# A nanobody against a helix-turn-helix protein

A glutamate juts from a helix of our target, a helix-turn-helix domain-containing protein from Actinomycetes. The starting nanobody surrounds it with two binding loops, CDR2 and CDR3, while CDR3 also pairs with the backbone of a nearby target loop.

Target: MTRSNARRVVIGSMTIEDVMADLGIARSTFYEWRAKNRAPRCRRLPNGKIRVRIADYESWLDSLSEEAA

Starting nanobody: QVQLVESGGGLVQAGGSLRLSCAASGRTSIIRTMGWFRQAPGKEREFVAAITRSLGSTYYADSVKGRFTISRDNAKNTVYLQMNSLKPEDTAVYYCAASTKYLDYIEEESFDYWGQGTQVTVSS

Predicted structure:
């Protein structure tokens, strides 16, 4: 198959702990934001763990600009 | 739209260094990811490095990790590629590219705007 040797760079996702560390916030603050729909979009894995796609995190950071009000 | 202009290419001996620049102009506010691809004679164009707008996250092809560094000027719409420890295998036309999206995967098809390319030749 022509794609069996293809390589691409996977950007991936973050754990909630990764997001907390990058933002410099406590876990309670992150969950408060999430309860108020002010946190980045999360994805729940079948094992119950939560991940944040890096693309979604960066889009969320953009939404915090002055244009996002 | 967006225009990309590369500069800094040239001839350098193996083990040497070059710094490439890519200046973006036009509707630059829509750019989310910028990067570099290269194409050697007779080969397909391949990914080299990319940097994102918000986090400034950097991504590299395995073949250049530890030797090349992509960076961005926050005040300007310019990205740089510092190429150290150059090898003859790095000889290629280097293209700047820009995407209007934050990506899950870096691949050529994800980039919407391309520069004309700048030649880098590494002699032994």
């Amino acid at each position: 198959m022509t794609r069996s040797n293809a390589r691409r760079v996977v950007i991936g996702s973050m754990t909630i702990e990764d997001v907390m560390a990058d933002l410099g916030i406590a876990r309670s603050t992150f969950y408060e934001w999430r309860a108020k729909n002010r946190a980045p979009r999360c994805r729940r894995l079948p094992n119950g763990k939560i991940r944040v796609r890096i693309a979604d995190y960066e889009s969320w950071l953009d939404s915090l600009s002055e244009e996002a009000a | 739209q967006v225009q990309l202009v590369e500069s800094g290419g040239g001839l350098v001996q193996a083990g040497g260094s070059l710094r490439l620049s890519c200046a973006a102009s036009g509707r630059t506010s829509i750019i989310r990811t910028m990067g570099w691809f290269r194409q050697a004679p007779g080969k397909e164009r391949e990914f080299v490095a990319a940097i994102t707008r918000s986090l400034g996250s950097t991504y590299y092809a395995d073949s250049v990790k530890g030797r090349f560094t992509i960076s961005r000027d926050n005040a300007k719409n310019t990205v740089y590629l510092q190429m150290n420890s150059l090898k003859p295998e790095d000889t290629a036309v280097y293209y700047c590219a820009a995407s209007t999206k934050y990506l899950d995967y870096i691949e050529e098809e994800s980039f919407d705007y391309w520069g004309q390319g700048t030649q880098v030749t590494v002699s032994s």

All structures and binding effects here are computed, not measured. Numbering runs sequentially along each chain, without an antibody scheme. Each round edits the working design, the best binder so far.

## CDR2 and the acidic helix

Problem 1: Does p.Ser54Arg, in CDR2, leave the nanobody holding its target more tightly or more loosely?

Solution: More tightly, by prediction, and the edit is kept. Serine rests against target Glu58 and Leu61. Arginine preserves both contacts, adding a backbone hydrogen bond to Glu58 and a salt bridge to target Asp62. These extra polar contacts probably help.

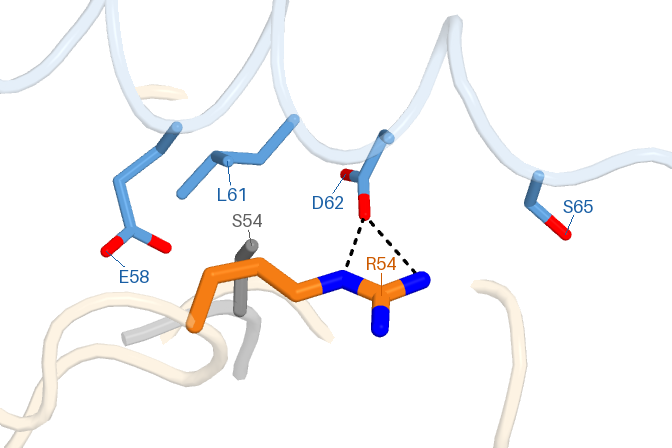
The p.Ser54Arg edit, old side chain gray and new orange, with target Glu58, Leu61, Asp62 and Ser65 in blue. Only one of the repeated predictions is pictured each time, with dashes for its possible hydrogen bonds; the text counts only contacts that most of the models share.

Problem 2: With p.Leu55Ile and p.Tyr59Val in CDR2, is the binder less sticky?

Solution: No, it is predicted to be stickier, and both edits stay. Ile55 retains contact with target Met14, Ile54 and Tyr57 but leaves Asp22. Val59 still covers target Val9 and Ile11, without tyrosine's hydrogen bond. Branched hydrophobic side chains may suit these greasy patches, though neither edit can be credited alone.

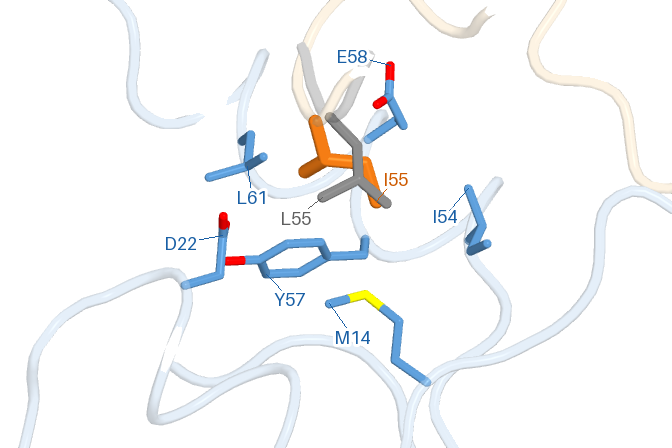
The p.Leu55Ile edit near target Met14, Asp22, Ile54 and Tyr57.

## Along CDR3

Problem 3: Is p.Glu109Tyr likely to hurt the interaction?

Solution: No, predicted binding stays about the same, and the working design is unchanged. Glutamate only grazes target Thr2 and tyrosine finds no lasting partner, so little seems at stake here.

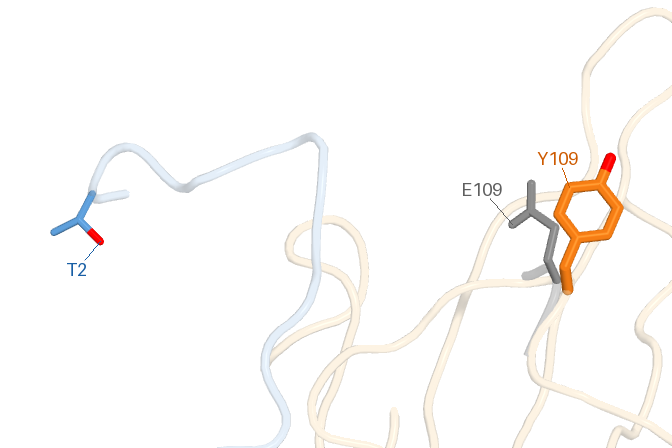
The p.Glu109Tyr edit with target Thr2.

Problem 4: Is p.Leu103Phe bad news for binding?

Solution: Yes, predicted binding suffers badly, so leucine stays. Leucine brushes target Ile11 and Ala55, whereas phenylalanine settles against Ile11. These contacts do not explain the loss.

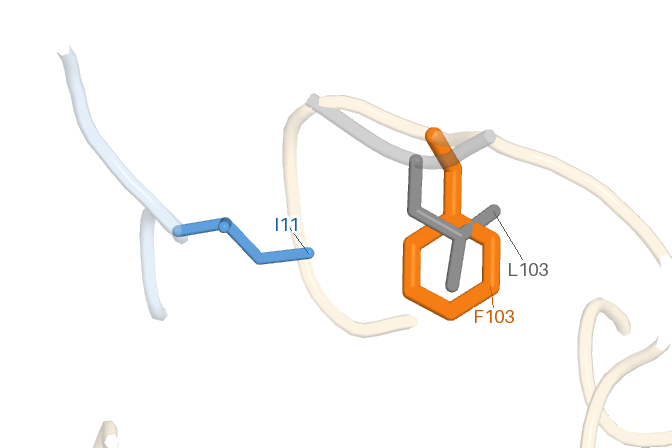
The p.Leu103Phe edit with target Ile11.

## The target's helix and neighboring loops

Problem 5: Do p.Thr52Ser in CDR2 and p.Tyr102Ser in CDR3 give a stronger or a weaker binder than the working design?

Solution: A far weaker one in the model, and both are dropped. Binder Thr52 hydrogen-bonds to target Glu58, while Tyr102 lies across target Ala55, Glu58, Ser59 and Asp62, hydrogen-bonding to the last. The variant cannot be placed reliably. Serines keep the hydroxyls but may lack the bulk or reach to position them.

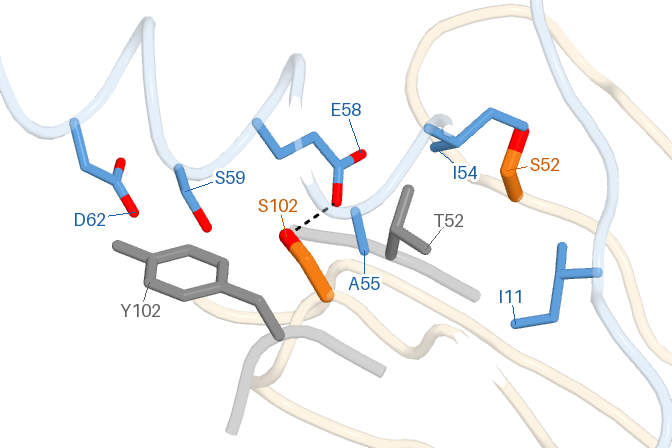
The p.Thr52Ser and p.Tyr102Ser edits near target Ala55, Glu58, Ser59 and Asp62.

Problem 6: Does p.Asp104Ser, in CDR3, loosen the binder's grip?

Solution: Yes, the predicted grip is far weaker, so aspartate stays. It forms a salt bridge with target Arg53 and pairs backbones with target Ile11. The serine variant has no dependable fit on the target, but losing the charge is a plausible cause.

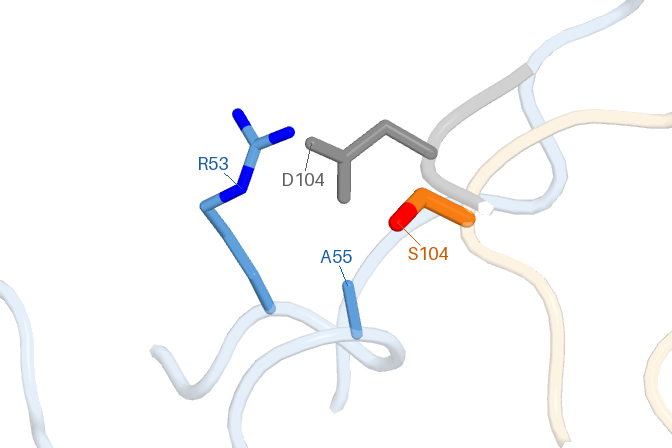
The p.Asp104Ser edit with target Arg53 and Ala55.

Problem 7: Would p.Arg54Pro with p.Tyr102Phe harm the interaction?

Solution: Yes, severe harm is predicted, and neither is kept. Both original side chains bond to target Asp62. Neither replacement can, and proline also lacks a backbone NH to offer target Glu58. With the variant's placement uncertain, this explanation remains an inference.

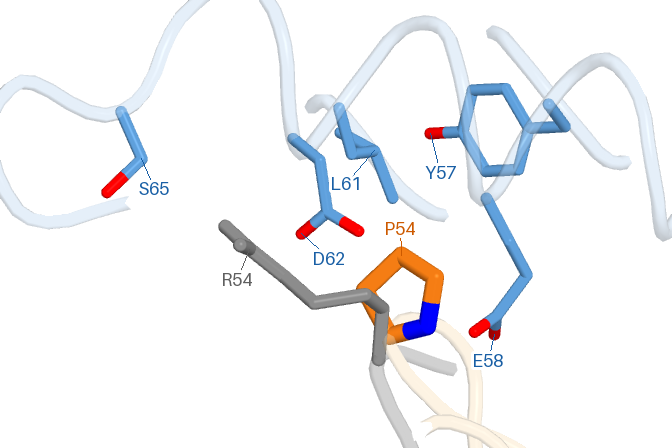
The p.Arg54Pro edit laid onto the earlier design's pose, near target Glu58, Leu61 and Asp62.

Problem 8: Do p.Arg32Ile in CDR1 and p.Ile106Leu in CDR3 spell trouble?

Solution: Yes, computed binding falls sharply, and both are discarded. Binder Arg32 forms a salt bridge with target Asp62; Ile106 pairs backbones with target Val9 and nestles against Val9 and Ile11. No trustworthy complex emerges, and this round cannot separate lost charge from altered shape.

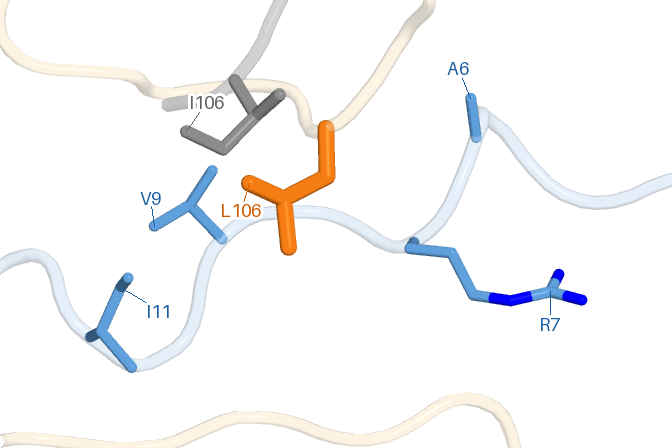
The p.Ile106Leu edit with target Ala6, Arg7, Val9 and Ile11.

## Serines in CDR1 and CDR2

Problem 9: Does the nanobody gain or lose affinity with p.Ser29Tyr?

Solution: Neither; the predictions look about equal, so serine stays. It skims target Ala69, and tyrosine merely skims target Glu67, suggesting that this CDR1 position is peripheral.

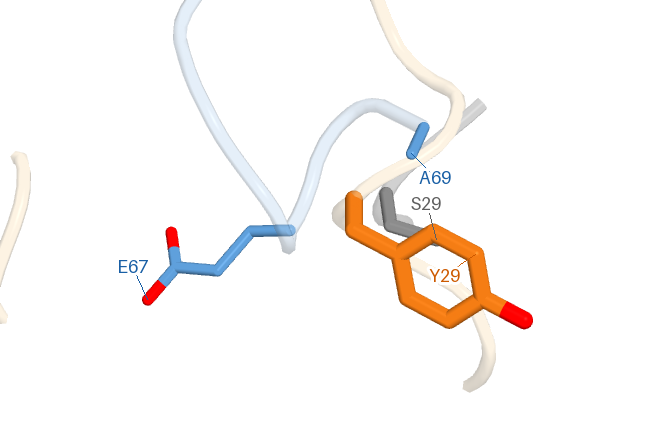
The p.Ser29Tyr edit with target Glu67 and Ala69.

Problem 10: Does p.Ser57Trp, in CDR2, make the binder less sticky?

Solution: No, it is modelled as stickier, and tryptophan joins the working design. Serine touches only target Ile54. Tryptophan spans target Ile11, Met14 and Ile54 and hydrogen-bonds to Ile11's backbone. Its broad ring and NH group seem well matched to a hydrophobic patch edged by exposed backbone.

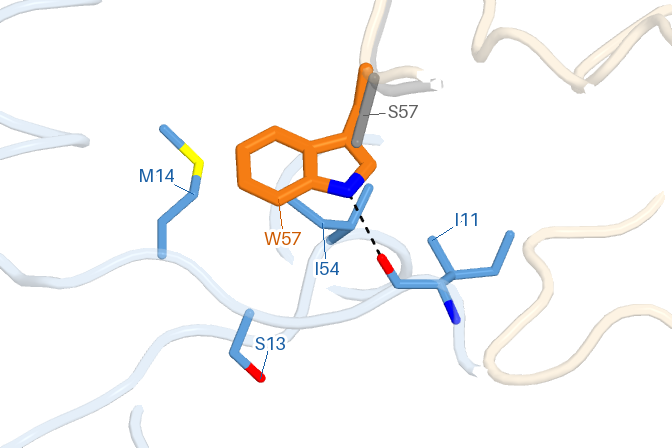
The p.Ser57Trp edit with target Ile11, Ser13, Met14 and Ile54.

## Around target Glu58 and Asp62

Problem 11: Are p.Tyr102Phe and p.Ile106Tyr likely to hurt?

Solution: Yes, predicted binding weakens, and neither is kept. Phe102 retains tyrosine's helix packing but loses the hydrogen bond to target Asp62. Tyr106 keeps the backbone pairing with target Val9 but loses the packing there, and binder Trp57 stops resting on target Ile11. Either edit could be responsible.

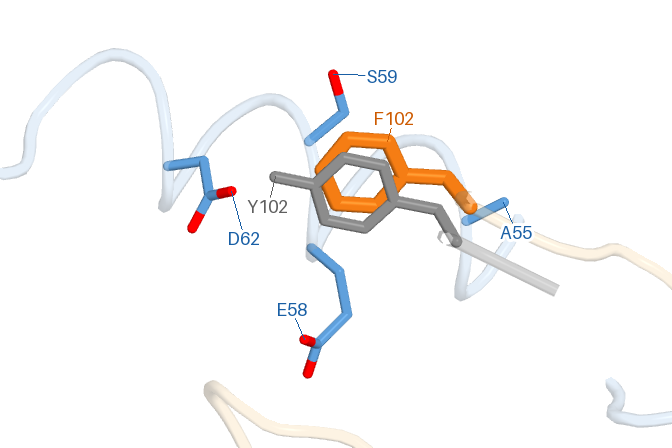
The p.Tyr102Phe edit with target Ala55, Glu58, Ser59 and Asp62.

Problem 12: Are p.Arg32Val and p.Tyr102Glu bad news?

Solution: Yes, modelled binding suffers greatly, and both are dropped. Val32 gives up the salt bridge to target Asp62, while Glu102 replaces a well-packed ring with negative charge beside target Glu58 and Asp62. Lost attraction and new repulsion may both contribute.

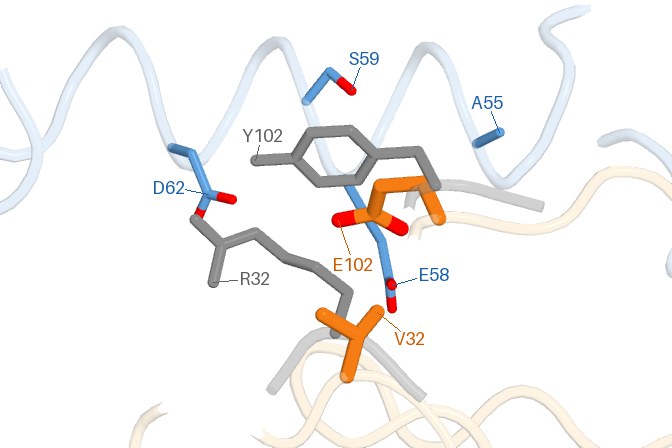
The p.Arg32Val and p.Tyr102Glu edits with target Ala55, Glu58, Ser59 and Asp62.

Problem 13: Does p.Thr52Ile improve or worsen binding?

Solution: It worsens predicted binding, so threonine stays. Isoleucine adds contact with target Ile54 but loses threonine's hydrogen bond to target Glu58. Binder Arg53 and Arg54 also lose their backbone bonds to that glutamate. Extra packing apparently cannot replace its polar partners.

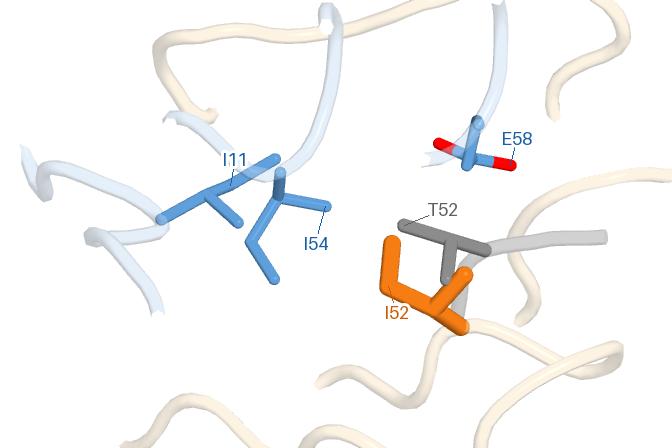
The p.Thr52Ile edit with target Ile11, Ile54 and Glu58.

Problem 14: Is the binder less sticky with p.Arg54Asp?

Solution: Yes, far less by prediction, so arginine stays. It currently bonds to target Glu58, Asp62 and Ser65. The aspartate variant finds no convincing placement, plausibly because the acidic helix repels it.

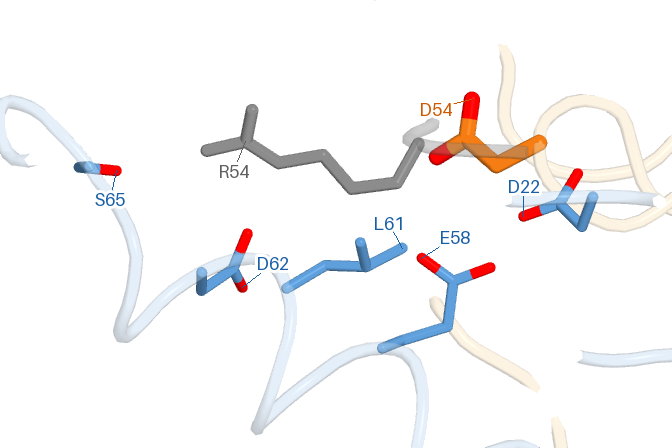
The p.Arg54Asp edit near target Glu58, Leu61, Asp62 and Ser65.

## Hydrophobic contacts and their polar borders

Problem 15: Would p.Tyr105Leu, in CDR3, hurt the interaction?

Solution: No, little change is expected, and tyrosine stays. Both side chains lean on target Arg8 and Val10, so an aromatic ring appears optional.

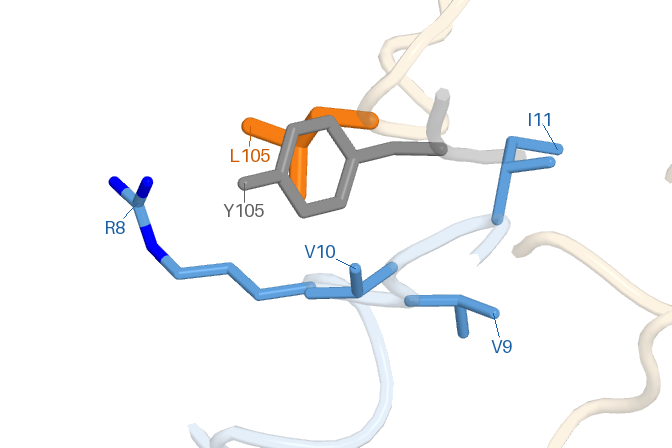
The p.Tyr105Leu edit with target Arg8, Val9, Val10 and Ile11.

Problem 16: Is p.Ile55Arg bad news for binding?

Solution: Yes, predicted binding drops steeply, so isoleucine stays. Arginine gains a salt bridge to target Asp22 but abandons target Met14 and Tyr57, while binder Trp57 loses its hold on target Ile11. The new charge pair seems poor compensation for that disruption.

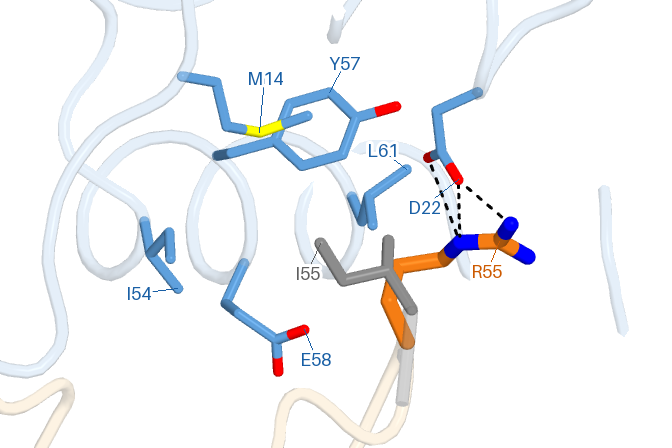
The p.Ile55Arg edit near target Met14, Asp22, Tyr57 and Leu61.

Problem 17: Does p.Ile106Leu alone strengthen or weaken the hold on the target?

Solution: Neither; computed binding looks about equal, and isoleucine stays. Leucine preserves the backbone pairing with target Val9 and the packing against Val9 and Ile11. This points toward p.Arg32Ile as the main cost in round 8, although the working design has since changed.

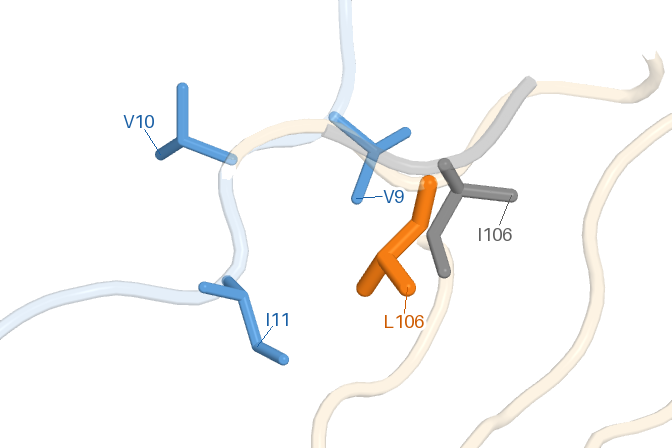
The p.Ile106Leu edit with target Val9, Val10 and Ile11.

Problem 18: Does p.Val59Leu make the binder less sticky?

Solution: Yes, according to the model, so valine stays. Both touch target Val9 and Ile11, but binder Glu107 loses its salt bridge to target Arg8. Perhaps the longer side chain nudges that target loop.

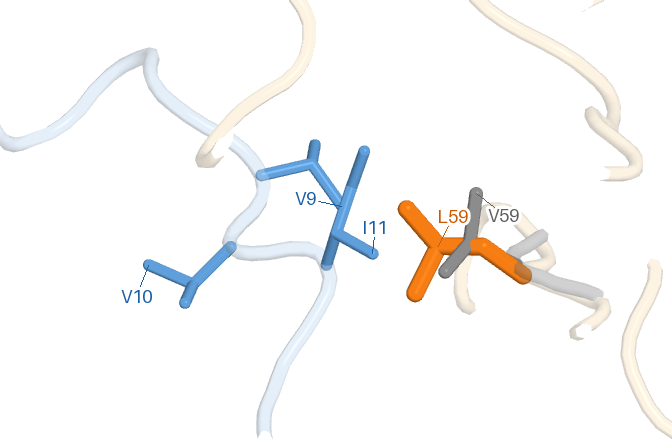
The p.Val59Leu edit with target Val9, Val10 and Ile11.

Problem 19: Is p.Arg54Asn likely to hurt the interaction?

Solution: No, predicted binding is about the same, and arginine stays. Asparagine hydrogen-bonds to target Glu58 and Asp62, while binder Arg53 takes over the salt bridge to Asp62. Binder position 54 apparently need not be positive when it donates hydrogen bonds and a neighbor supplies the charge.

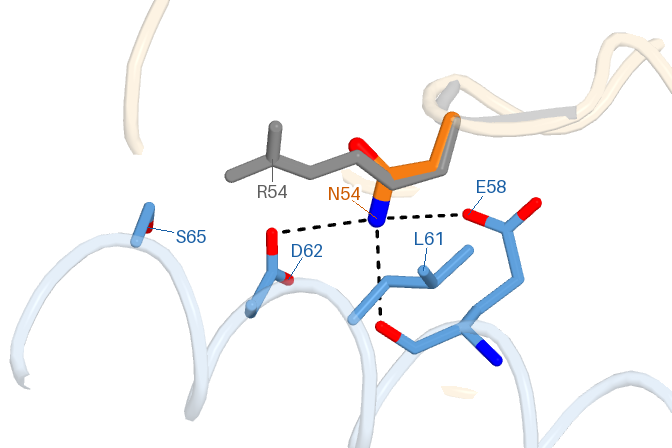
The p.Arg54Asn edit with target Glu58, Leu61, Asp62 and Ser65.

## What this target wants

The best design carries p.Ser54Arg, p.Leu55Ile, p.Ser57Trp and p.Tyr59Val, all in CDR2. It is predicted to bind far better than the start, with a confidently modelled interface.

Final nanobody: QVQLVESGGGLVQAGGSLRLSCAASGRTSIIRTMGWFRQAPGKEREFVAAITRRIGWTVYADSVKGRFTISRDNAKNTVYLQMNSLKPEDTAVYYCAASTKYLDYIEEESFDYWGQGTQVTVSS

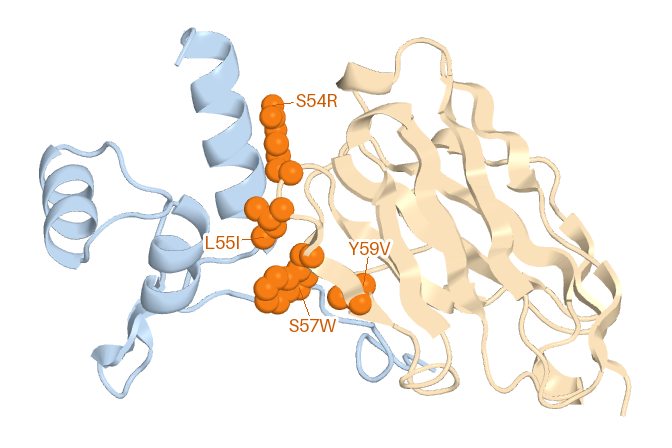
The final complex, target pale blue and binder pale orange, with side chains changed from the start as orange spheres.

Around target Glu58 and Asp62, the predictions favor hydrogen-bond donors and positive charge: binder Thr52, arginine or asparagine at 54, and probably Arg32 and Tyr102, which are edited only alongside other positions.

Over the target's hydrophobic surface, they favor binder Trp57, compact hydrophobic residues at 55 and 59, and isoleucine or leucine at 106. They also favor preserving CDR3's backbone pairing and binder Asp104 opposite target Arg53. Binder positions 29, 105 and 109 tolerate the replacements tried.

The predictions discourage acids facing the acidic helix, removing the hydroxyl at binder position 52, arginine at 55, and extra bulk at 59 or 103.